# An antibody Fv against a phage head-tail connector protein

How can a binder cover exposed hydrocarbon without stranding the charges beside it? That problem is posed by the phage gp6-like head-tail connector protein from Bacillales, at a site where leucine and isoleucine side chains lie among acidic and polar groups. All structures and outcomes here are computed, with binding judged from models of the complex and never measured.

Target sequence: MSSLENVKLILDLFNCNETEEQLINLYLSRAANFVKNYCQIIDIPENLTSVIEDIAVIKYQLRGVEGIKSEGKGSLSESYIDSLPLDIIQQLDAHKDDRMVDIV

Starting Fv: VH: QITLKESGPTLVKPTQTLTLTCTFSGFSFSTGPVRISWIRQPPGKALEWLASISSNDRKVNNPSLKSRLTVTKDTSKNQVVLTMTNMDPVDTATYYCARSGLLGSRNSSFDIWGQGTLVTVSS VL: DIQMTQSPSSLSTSVGDRVTITCRASQDIYKYLAWYQQKPGKAPKLLIYAADRLESGVASRFSGSGSGTDFTFTISSLQPEDVATYFCQQRATGSWTFGQGTKLEIK

Computed backbone of the complex, before any changes:
Amino acid sequence: MSSLENVKLILDLFNCNETEEQLINLYLSRAANFVKNYCQIIDIPENLTSVIEDIAVIKYQLRGVEGIKSEGKGSLSESYIDSLPLDIIQQLDAHKDDRMVDIV
Amino acid sequence: QITLKESGPTLVKPTQTLTLTCTFSGFSFSTGPVRISWIRQPPGKALEWLASISSNDRKVNNPSLKSRLTVTKDTSKNQVVLTMTNMDPVDTATYYCARSGLLGSRNSSFDIWGQGTLVTVSS
Amino acid sequence: DIQMTQSPSSLSTSVGDRVTITCRASQDIYKYLAWYQQKPGKAPKLLIYAADRLESGVASRFSGSGSGTDFTFTISSLQPEDVATYFCQQRATGSWTFGQGTKLEIK
Repeated sequence: MSSLENVKLILDLFNCNETEEQLINLYLSRAANFVKNYCQIIDIPENLTSVIEDIAVIKYQLRGVEGIKSEGKGSLSESYIDSLPLDIIQQLDAHKDDRMVDIV
Repeated sequence: QITLKESGPTLVKPTQTLTLTCTFSGFSFSTGPVRISWIRQPPGKALEWLASISSNDRKVNNPSLKSRLTVTKDTSKNQVVLTMTNMDPVDTATYYCARSGLLGSRNSSFDIWGQGTLVTVSS
Repeated sequence: DIQMTQSPSSLSTSVGDRVTITCRASQDIYKYLAWYQQKPGKAPKLLIYAADRLESGVASRFSGSGSGTDFTFTISSLQPEDVATYFCQQRATGSWTFGQGTKLEIK
């Protein structure tokens, strides 16, 4: 099941139109960029897909369903992290710790 | 500490409207993406989902009961209210409110439940 | 409308035994399946989410597996406090549906 379809299910968006799907994809893209920067990776591994979907859900719900959020203009920032639950940050940190163990 | 508690009448006559309130603490609709759902369980029978309301004001009703159910929220009071019309003795059940985890692989599961309230529909 | 068929409907076994309960979905639900424990007079308690992930604070003897339509819940070594009814639950398409339950007892 695609990340778009997963986010639609989580948000109860069963009959969403093409414009709303494009907005969800925008939030997914921004979440992916944040994860890449936070974890210092170029390609998203499959095990981080659900974390990206969660970040997209959080950002979508906090800013409403319309319009592009202003934080998308300034790239990833400390304020972007501040709106994320500790559980999300812990999942990202666990991935960084696993990757460091593998490298050494 | 995260808690949910159901309140309302325990005895309702046939044809009357049931109104139940779920009051929760330890979280709010403003602190993150959350969904509150109403689920019932007739004595000795399976659980049946009734209705849900989320932080983004999305409402979902069980299609088999859709016309009988209204769910609303009061964010300032940390409350969700279920209204169910035209009660019948077959609607006798324990009624629960429960929270869905909306994040990660926890989405669509009910991680915190109220203790439940038994509602009896009888003359 | 997705139907969940749970098997067996009841089970009686001994402390220390391995317990296996299954759920079958009428259509593909991917990994959108949860397992609950319910003791008499109590609300359900979430044990397993996303088919195979253990909820925080739940004993490690509980586990789940499966994807698609066939799902398995396992208690590796039955304890006296595990006497309860166990339910599966899905939400893949907008409605939540529950299995009819499996009543677990000790011989």

Numbering runs sequentially along each chain. Binder residues are marked VH or VL, and unmarked residues belong to the target. Each design is built from and compared with the reference, meaning the best design so far.

## The CDR3 loops and CDR-H2

Q: The backbone of VH G104 hydrogen-bonds to D54, while VL G94 only grazes L9 and F14. What does VH G104A + VL G94P do?

A: It gives a poorer predicted binder, with no reliable placement on the target. Both substitutions restrict backbone freedom, proline especially, so a loop may be distorted, but this pair cannot tell us which.

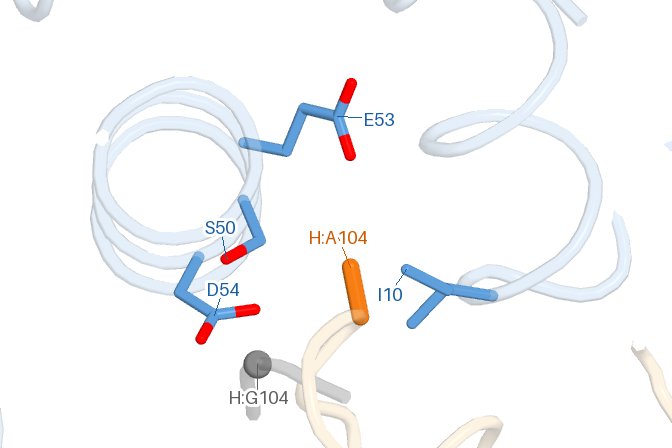
VH G104A near S50, E53 and D54, with the old side chain gray, the new one orange and target residues blue. Each close-up shows one of several predicted models, with close polar atoms joined by dashes; the text goes by what most predictions agree on, which may be fewer bonds.

Q: VH R58 lies against D12 and L13 and forms a salt bridge with E20. VL T93, like VL G94, hardly reaches L9 and F14. How does VH R58L + VL T93R + VL G94M fare?

A: The modelled interface deteriorates, and its geometry is uncertain. Losing the ion pair could be responsible, as could crowding from two longer side chains in CDR-L3.

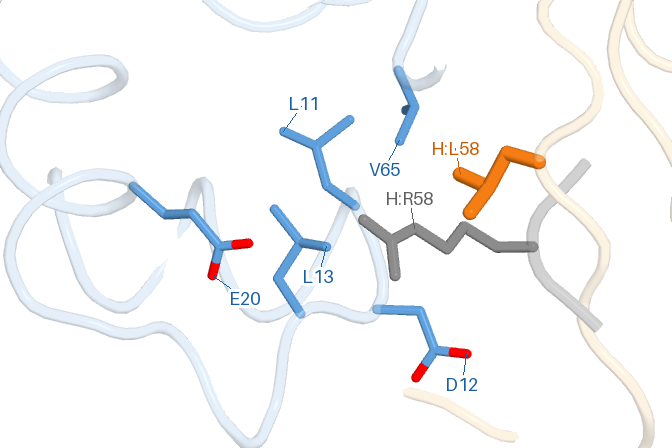
VH R58L beside D12, L13 and E20.

Q: VH S54 just brushes D12, whereas VL Y32 covers M1 and L9 and hydrogen-bonds to N6. What follows from VH S54Y + VL Y32Q?

A: The pair is expected to reduce affinity, and no dependable pose emerges. Glutamine can hydrogen-bond but lacks a ring to cover L9, and the new tyrosine may be hard to accommodate.

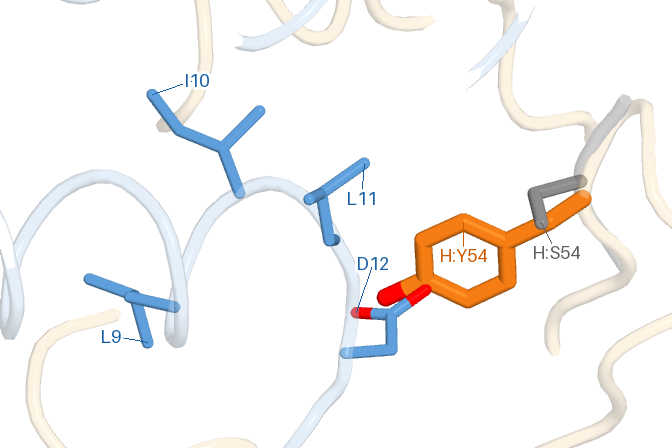
VH S54Y overlaid on the reference pose, near I10, L11 and D12.

Q: VH V60 contacts D12 and F14, and VH L103 rests on D54 and I58. VL R91 lies along L9, hydrogen-bonds to its backbone and pairs with D12. What about VH V60N + VH L103S + VL R91N?

A: This is a poorer predicted binder whose contacts cannot be assigned. Small polar residues replace two hydrophobic groups and a positive charge, and any of those losses might matter.

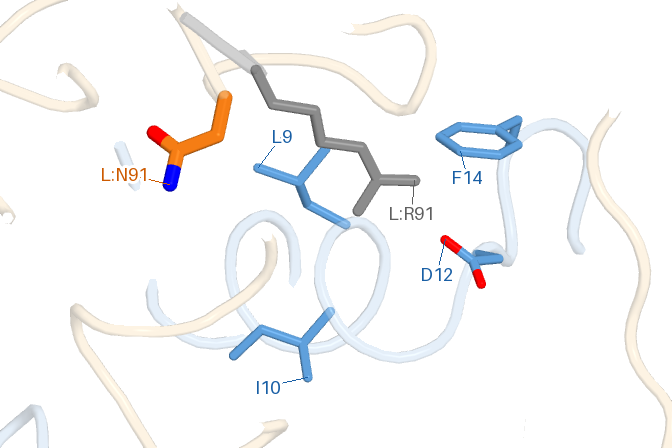
VL R91N overlaid on the reference pose, near L9 and D12.

Q: VH R58Q + VL Y32D changes both the arginine paired with E20 and the tyrosine on M1, N6 and L9. How does the interface respond?

A: It deteriorates in the model, leaving the binding mode unresolved. Removing a positive charge and adding a negative one plausibly suits this acidic surface badly, and the aromatic ring goes too.

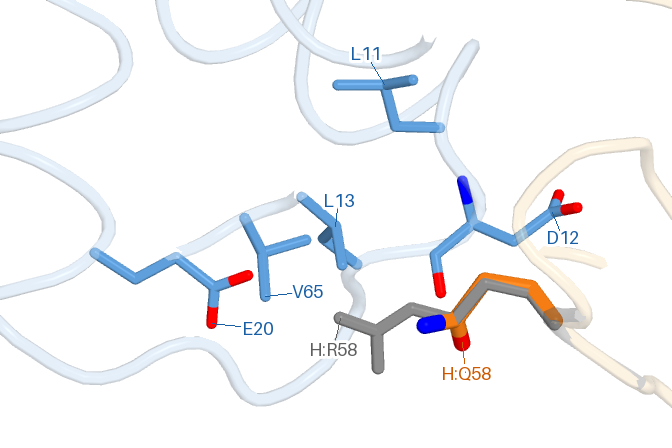
VH R58Q overlaid on the reference pose, near D12, L13 and E20.

## CDR-H3 and the helix carrying D54

Q: Take VH S54, at the edge of D12, and VH L103, against D54 and I58. What should we expect of VH S54R + VH L103I?

A: Predicted binding is about the same, so the start remains the reference. VH R54 forms a salt bridge with D12, contacts L11 and hydrogen-bonds to the I10 and L11 backbone, while VH I103 keeps the leucine's partners. However, the pose shifts, separating VH R58 from E20 and VL Y30 from M1. Gains and losses may cancel.

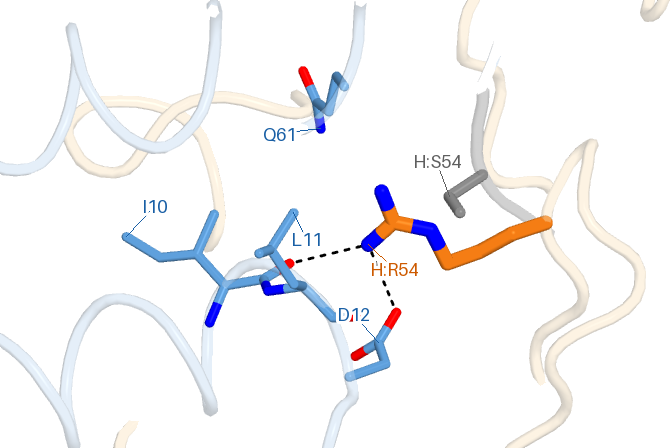
VH S54R with I10, L11 and D12.

Q: VH L102 only skims I10, V57 and Q61. Suppose it changes along with the arginine at E20 and the leucine on D54 and I58. Where does VH R58W + VH L102V + VH L103H stand?

A: It is a poorer predicted binder and has no trustworthy pose. The missing charge or the two rigid rings could be at fault, though the effects are inseparable here.

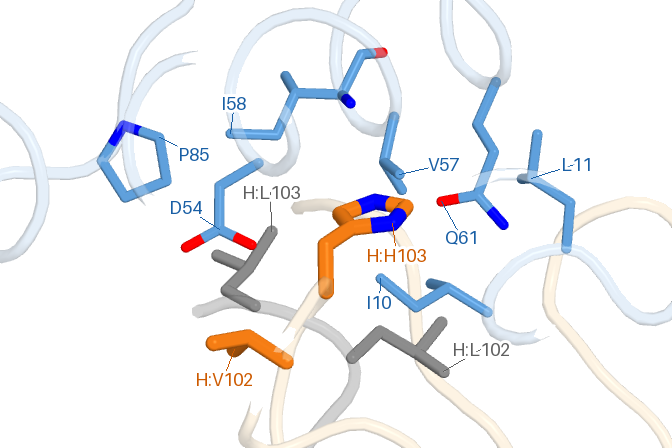
VH L103H + VH L102V overlaid on the reference pose, near D54, V57, I58 and Q61.

Q: What happens when the leucine on D54 and I58 changes alone, as in VH L103F?

A: The modelled interface deteriorates, and the Fv cannot be placed with confidence. Phenylalanine remains hydrophobic, so its greater size or flat shape is the likelier difficulty.

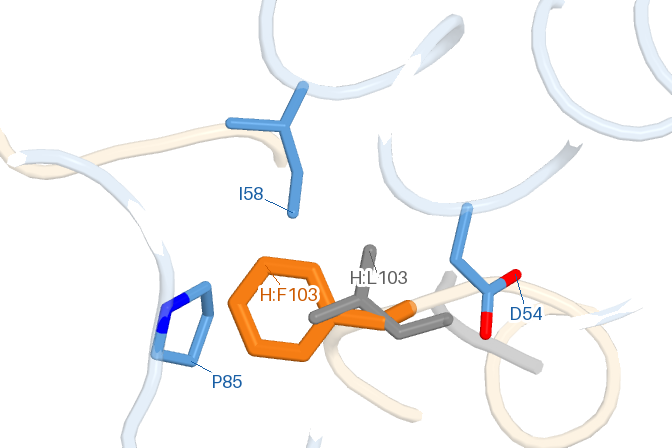
VH L103F near D54, I58 and P85.

Q: And if that same leucine becomes threonine, in VH L103T?

A: We get a better predicted binder, which becomes the reference. VH T103 still rests on D54 but gives up I58. A compact, partly polar side chain may suit the neighbouring carboxylate better, although no new hydrogen bond from threonine explains the gain.

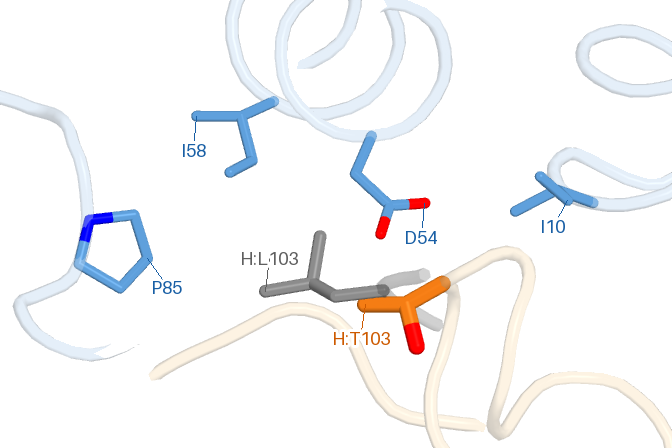
VH L103T near I10, D54 and I58.

## Around L9, I10 and D12

Q: In this reference, VL Y32 hydrogen-bonds to N6 and covers L9, while VH L102 has only glancing contact with I10, V57 and Q61. What comes of VH L102W + VL Y32L?

A: Expected affinity falls sharply, with no reliable pose. Leucine cannot supply tyrosine's hydrogen bond, and tryptophan may overfill its space. Every substitution of VL Y32 so far accompanies a loss, but none is tested alone.

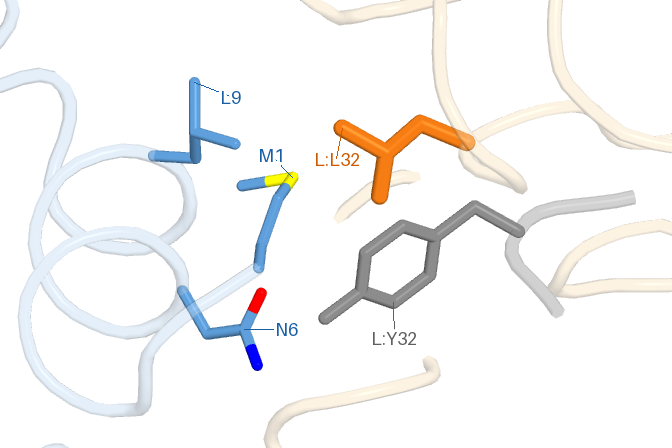
VL Y32L beside M1, N6 and L9.

Q: VH R35 hydrogen-bonds to the I10 backbone and makes a salt bridge with D12. How does VH R35G compare?

A: It is a far poorer predicted binder, with an uncertain orientation. Glycine has no side chain to reach either partner, which suggests that these polar links help anchor the Fv.

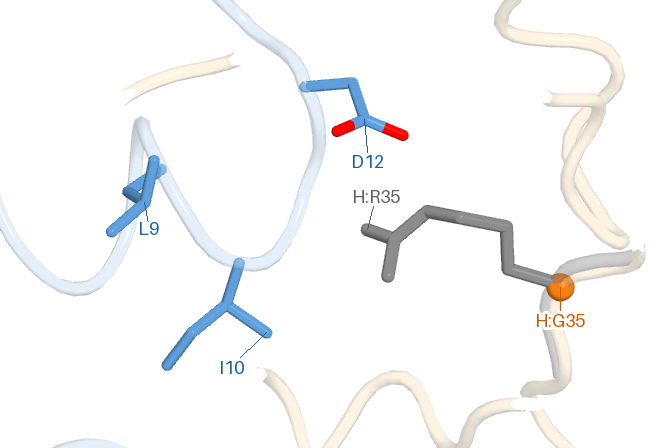
VH R35G overlaid on the reference pose, near I10 and D12.

Q: VL R91 engages D12 and the L9 backbone, while VL T93 sits at the fringe of L9 and F14. What is the effect of VL R91Y + VL T93V?

A: The modelled interface deteriorates badly, and no contacts can be trusted. Tyrosine cannot replace the salt bridge, making the lost arginine the likelier cause, although valine may contribute.

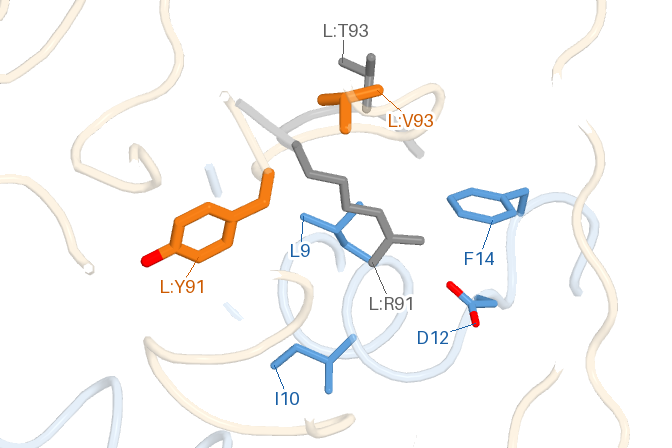
VL R91Y + VL T93V overlaid on the reference pose, near L9, D12 and F14.

## The VH loops across the site

Q: VH N56 now hydrogen-bonds to the L11 backbone, and VH G104 uses its own backbone to bond to D54. What does VH N56L + VH G104A bring?

A: The pair is expected to enhance affinity, and both substitutions enter the reference. VH L56 leans on Q61, while VH A104 keeps the D54 bond and adds contact with S50. Either addition may improve the fit. Alanine is evidently acceptable here, which casts suspicion on VL G94P in the first design, though the surrounding sequence also differs.

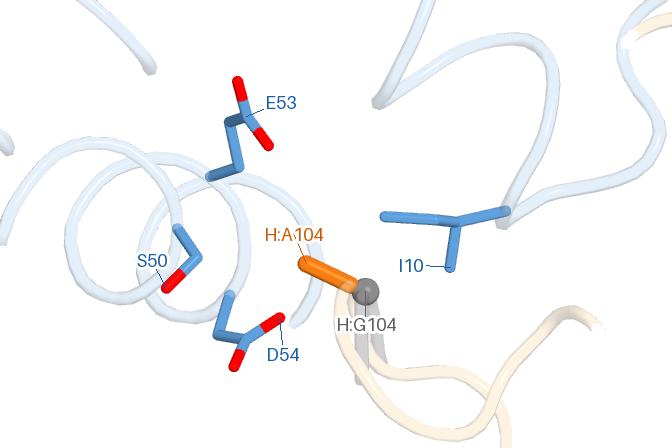
VH G104A with S50, E53 and D54.

Q: VH T103 sits against D54. Which way does VH T103W move the prediction?

A: It yields a much poorer predicted binder. Tryptophan reaches D54, I58 and P85, and the VH S105 backbone gains a hydrogen bond to D54. Yet VH A104 leaves S50 and VH N107 leaves I10. The large ring seems to make its contacts at the expense of the loop's overall fit.

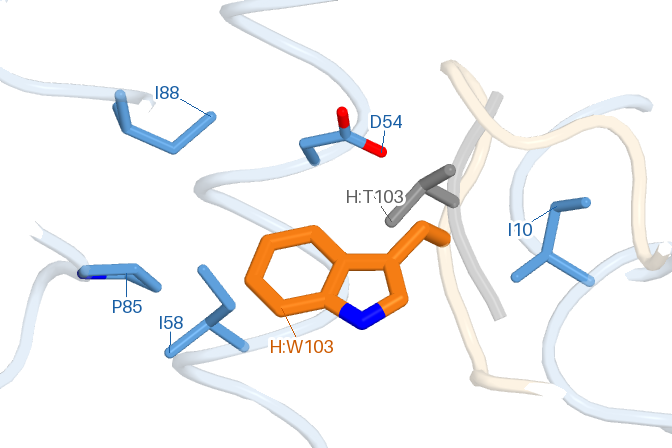
VH T103W among D54, I58 and P85.

Q: VH P33 touches Q61, VH A104 meets S50 and bonds to D54, and VH N107 lies on I10. What results from VH P33S + VH A104K + VH N107V?

A: The modelled interface improves, and all three are carried forward. VH S33 hydrogen-bonds to Q61, and VH V107 meets I10 with a nonpolar side chain. VH K104 retains the backbone bond to D54, stretches along N6 and S50, hydrogen-bonds to S50 and forms a salt bridge with E53. Each plausibly complements its partners, so none gets sole credit.

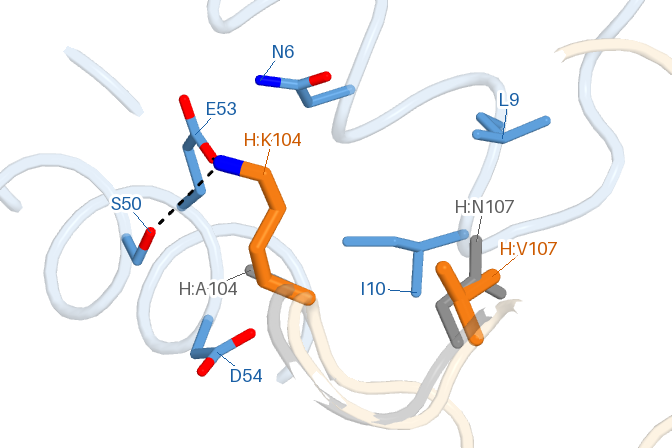
VH A104K + VH N107V with N6, I10, S50, E53 and D54.

Q: VH R35 still links the I10 backbone and D12. What does VH R35L do in this setting?

A: It is expected to reduce affinity greatly, and the pose becomes unreliable. Leucine offers bulk but neither charge nor a side-chain hydrogen-bond donor. Together with the glycine result, this points to a need for arginine's polar end and its reach.

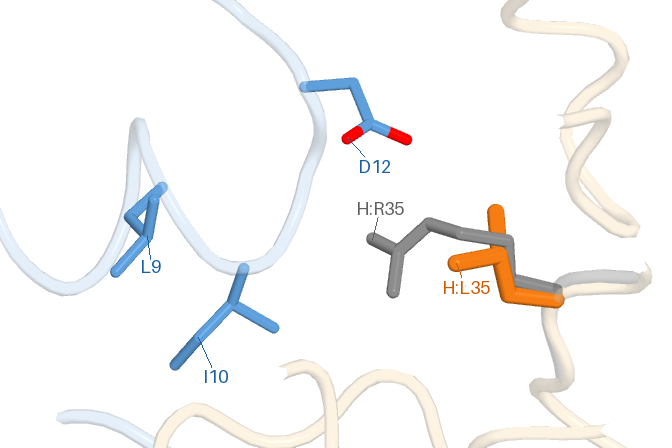
VH R35L overlaid on the reference pose, near L9, I10 and D12.

## The interface as a whole

The best design of the series carries VH P33S + VH N56L + VH L103T + VH G104K + VH N107V, with VL unchanged. It is a far better predicted binder than the start, and its interface is modelled with confidence.

Final Fv: VH: QITLKESGPTLVKPTQTLTLTCTFSGFSFSTGSVRISWIRQPPGKALEWLASISSLDRKVNNPSLKSRLTVTKDTSKNQVVLTMTNMDPVDTATYYCARSGLTKSRVSSFDIWGQGTLVTVSS VL: DIQMTQSPSSLSTSVGDRVTITCRASQDIYKYLAWYQQKPGKAPKLLIYAADRLESGVASRFSGSGSGTDFTFTISSLQPEDVATYFCQQRATGSWTFGQGTKLEIK

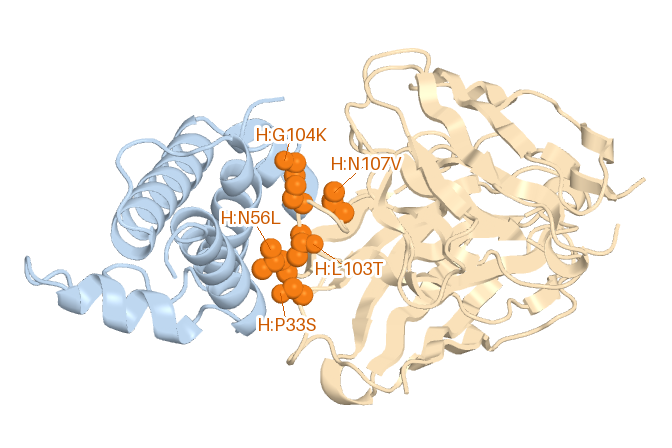
The final complex, with the target pale blue, the binder pale orange and side chains that differ from the start as orange spheres.

What, then, does this target want? The predictions favor arginines at VH 35 and VL 91 that pair with D12 while hydrogen-bonding to the nearby backbone. The evidence is strongest for VH R35, which is tested alone. Less directly, they support keeping VH R58 against D12 and L13, and VL Y32 over M1 and L9 with its bond to N6.

Along the helices, they favor a compact threonine at VH 103 and a long, positive side chain at VH 104 that reaches E53 while its backbone holds D54. Aliphatic residues suit VH 107, against I10, and VH 56, against L11, Y60 and Q61, while a small hydrogen-bonding residue at VH 33 complements Q61. Apart from the threonine, these preferences rest on combined substitutions.

The predictions argue against stripping positive charge from around D12, putting aromatic bulk at VH 103 and, more tentatively, placing proline at VL 94. They also suggest that a new contact is worth little if making it displaces its neighbours.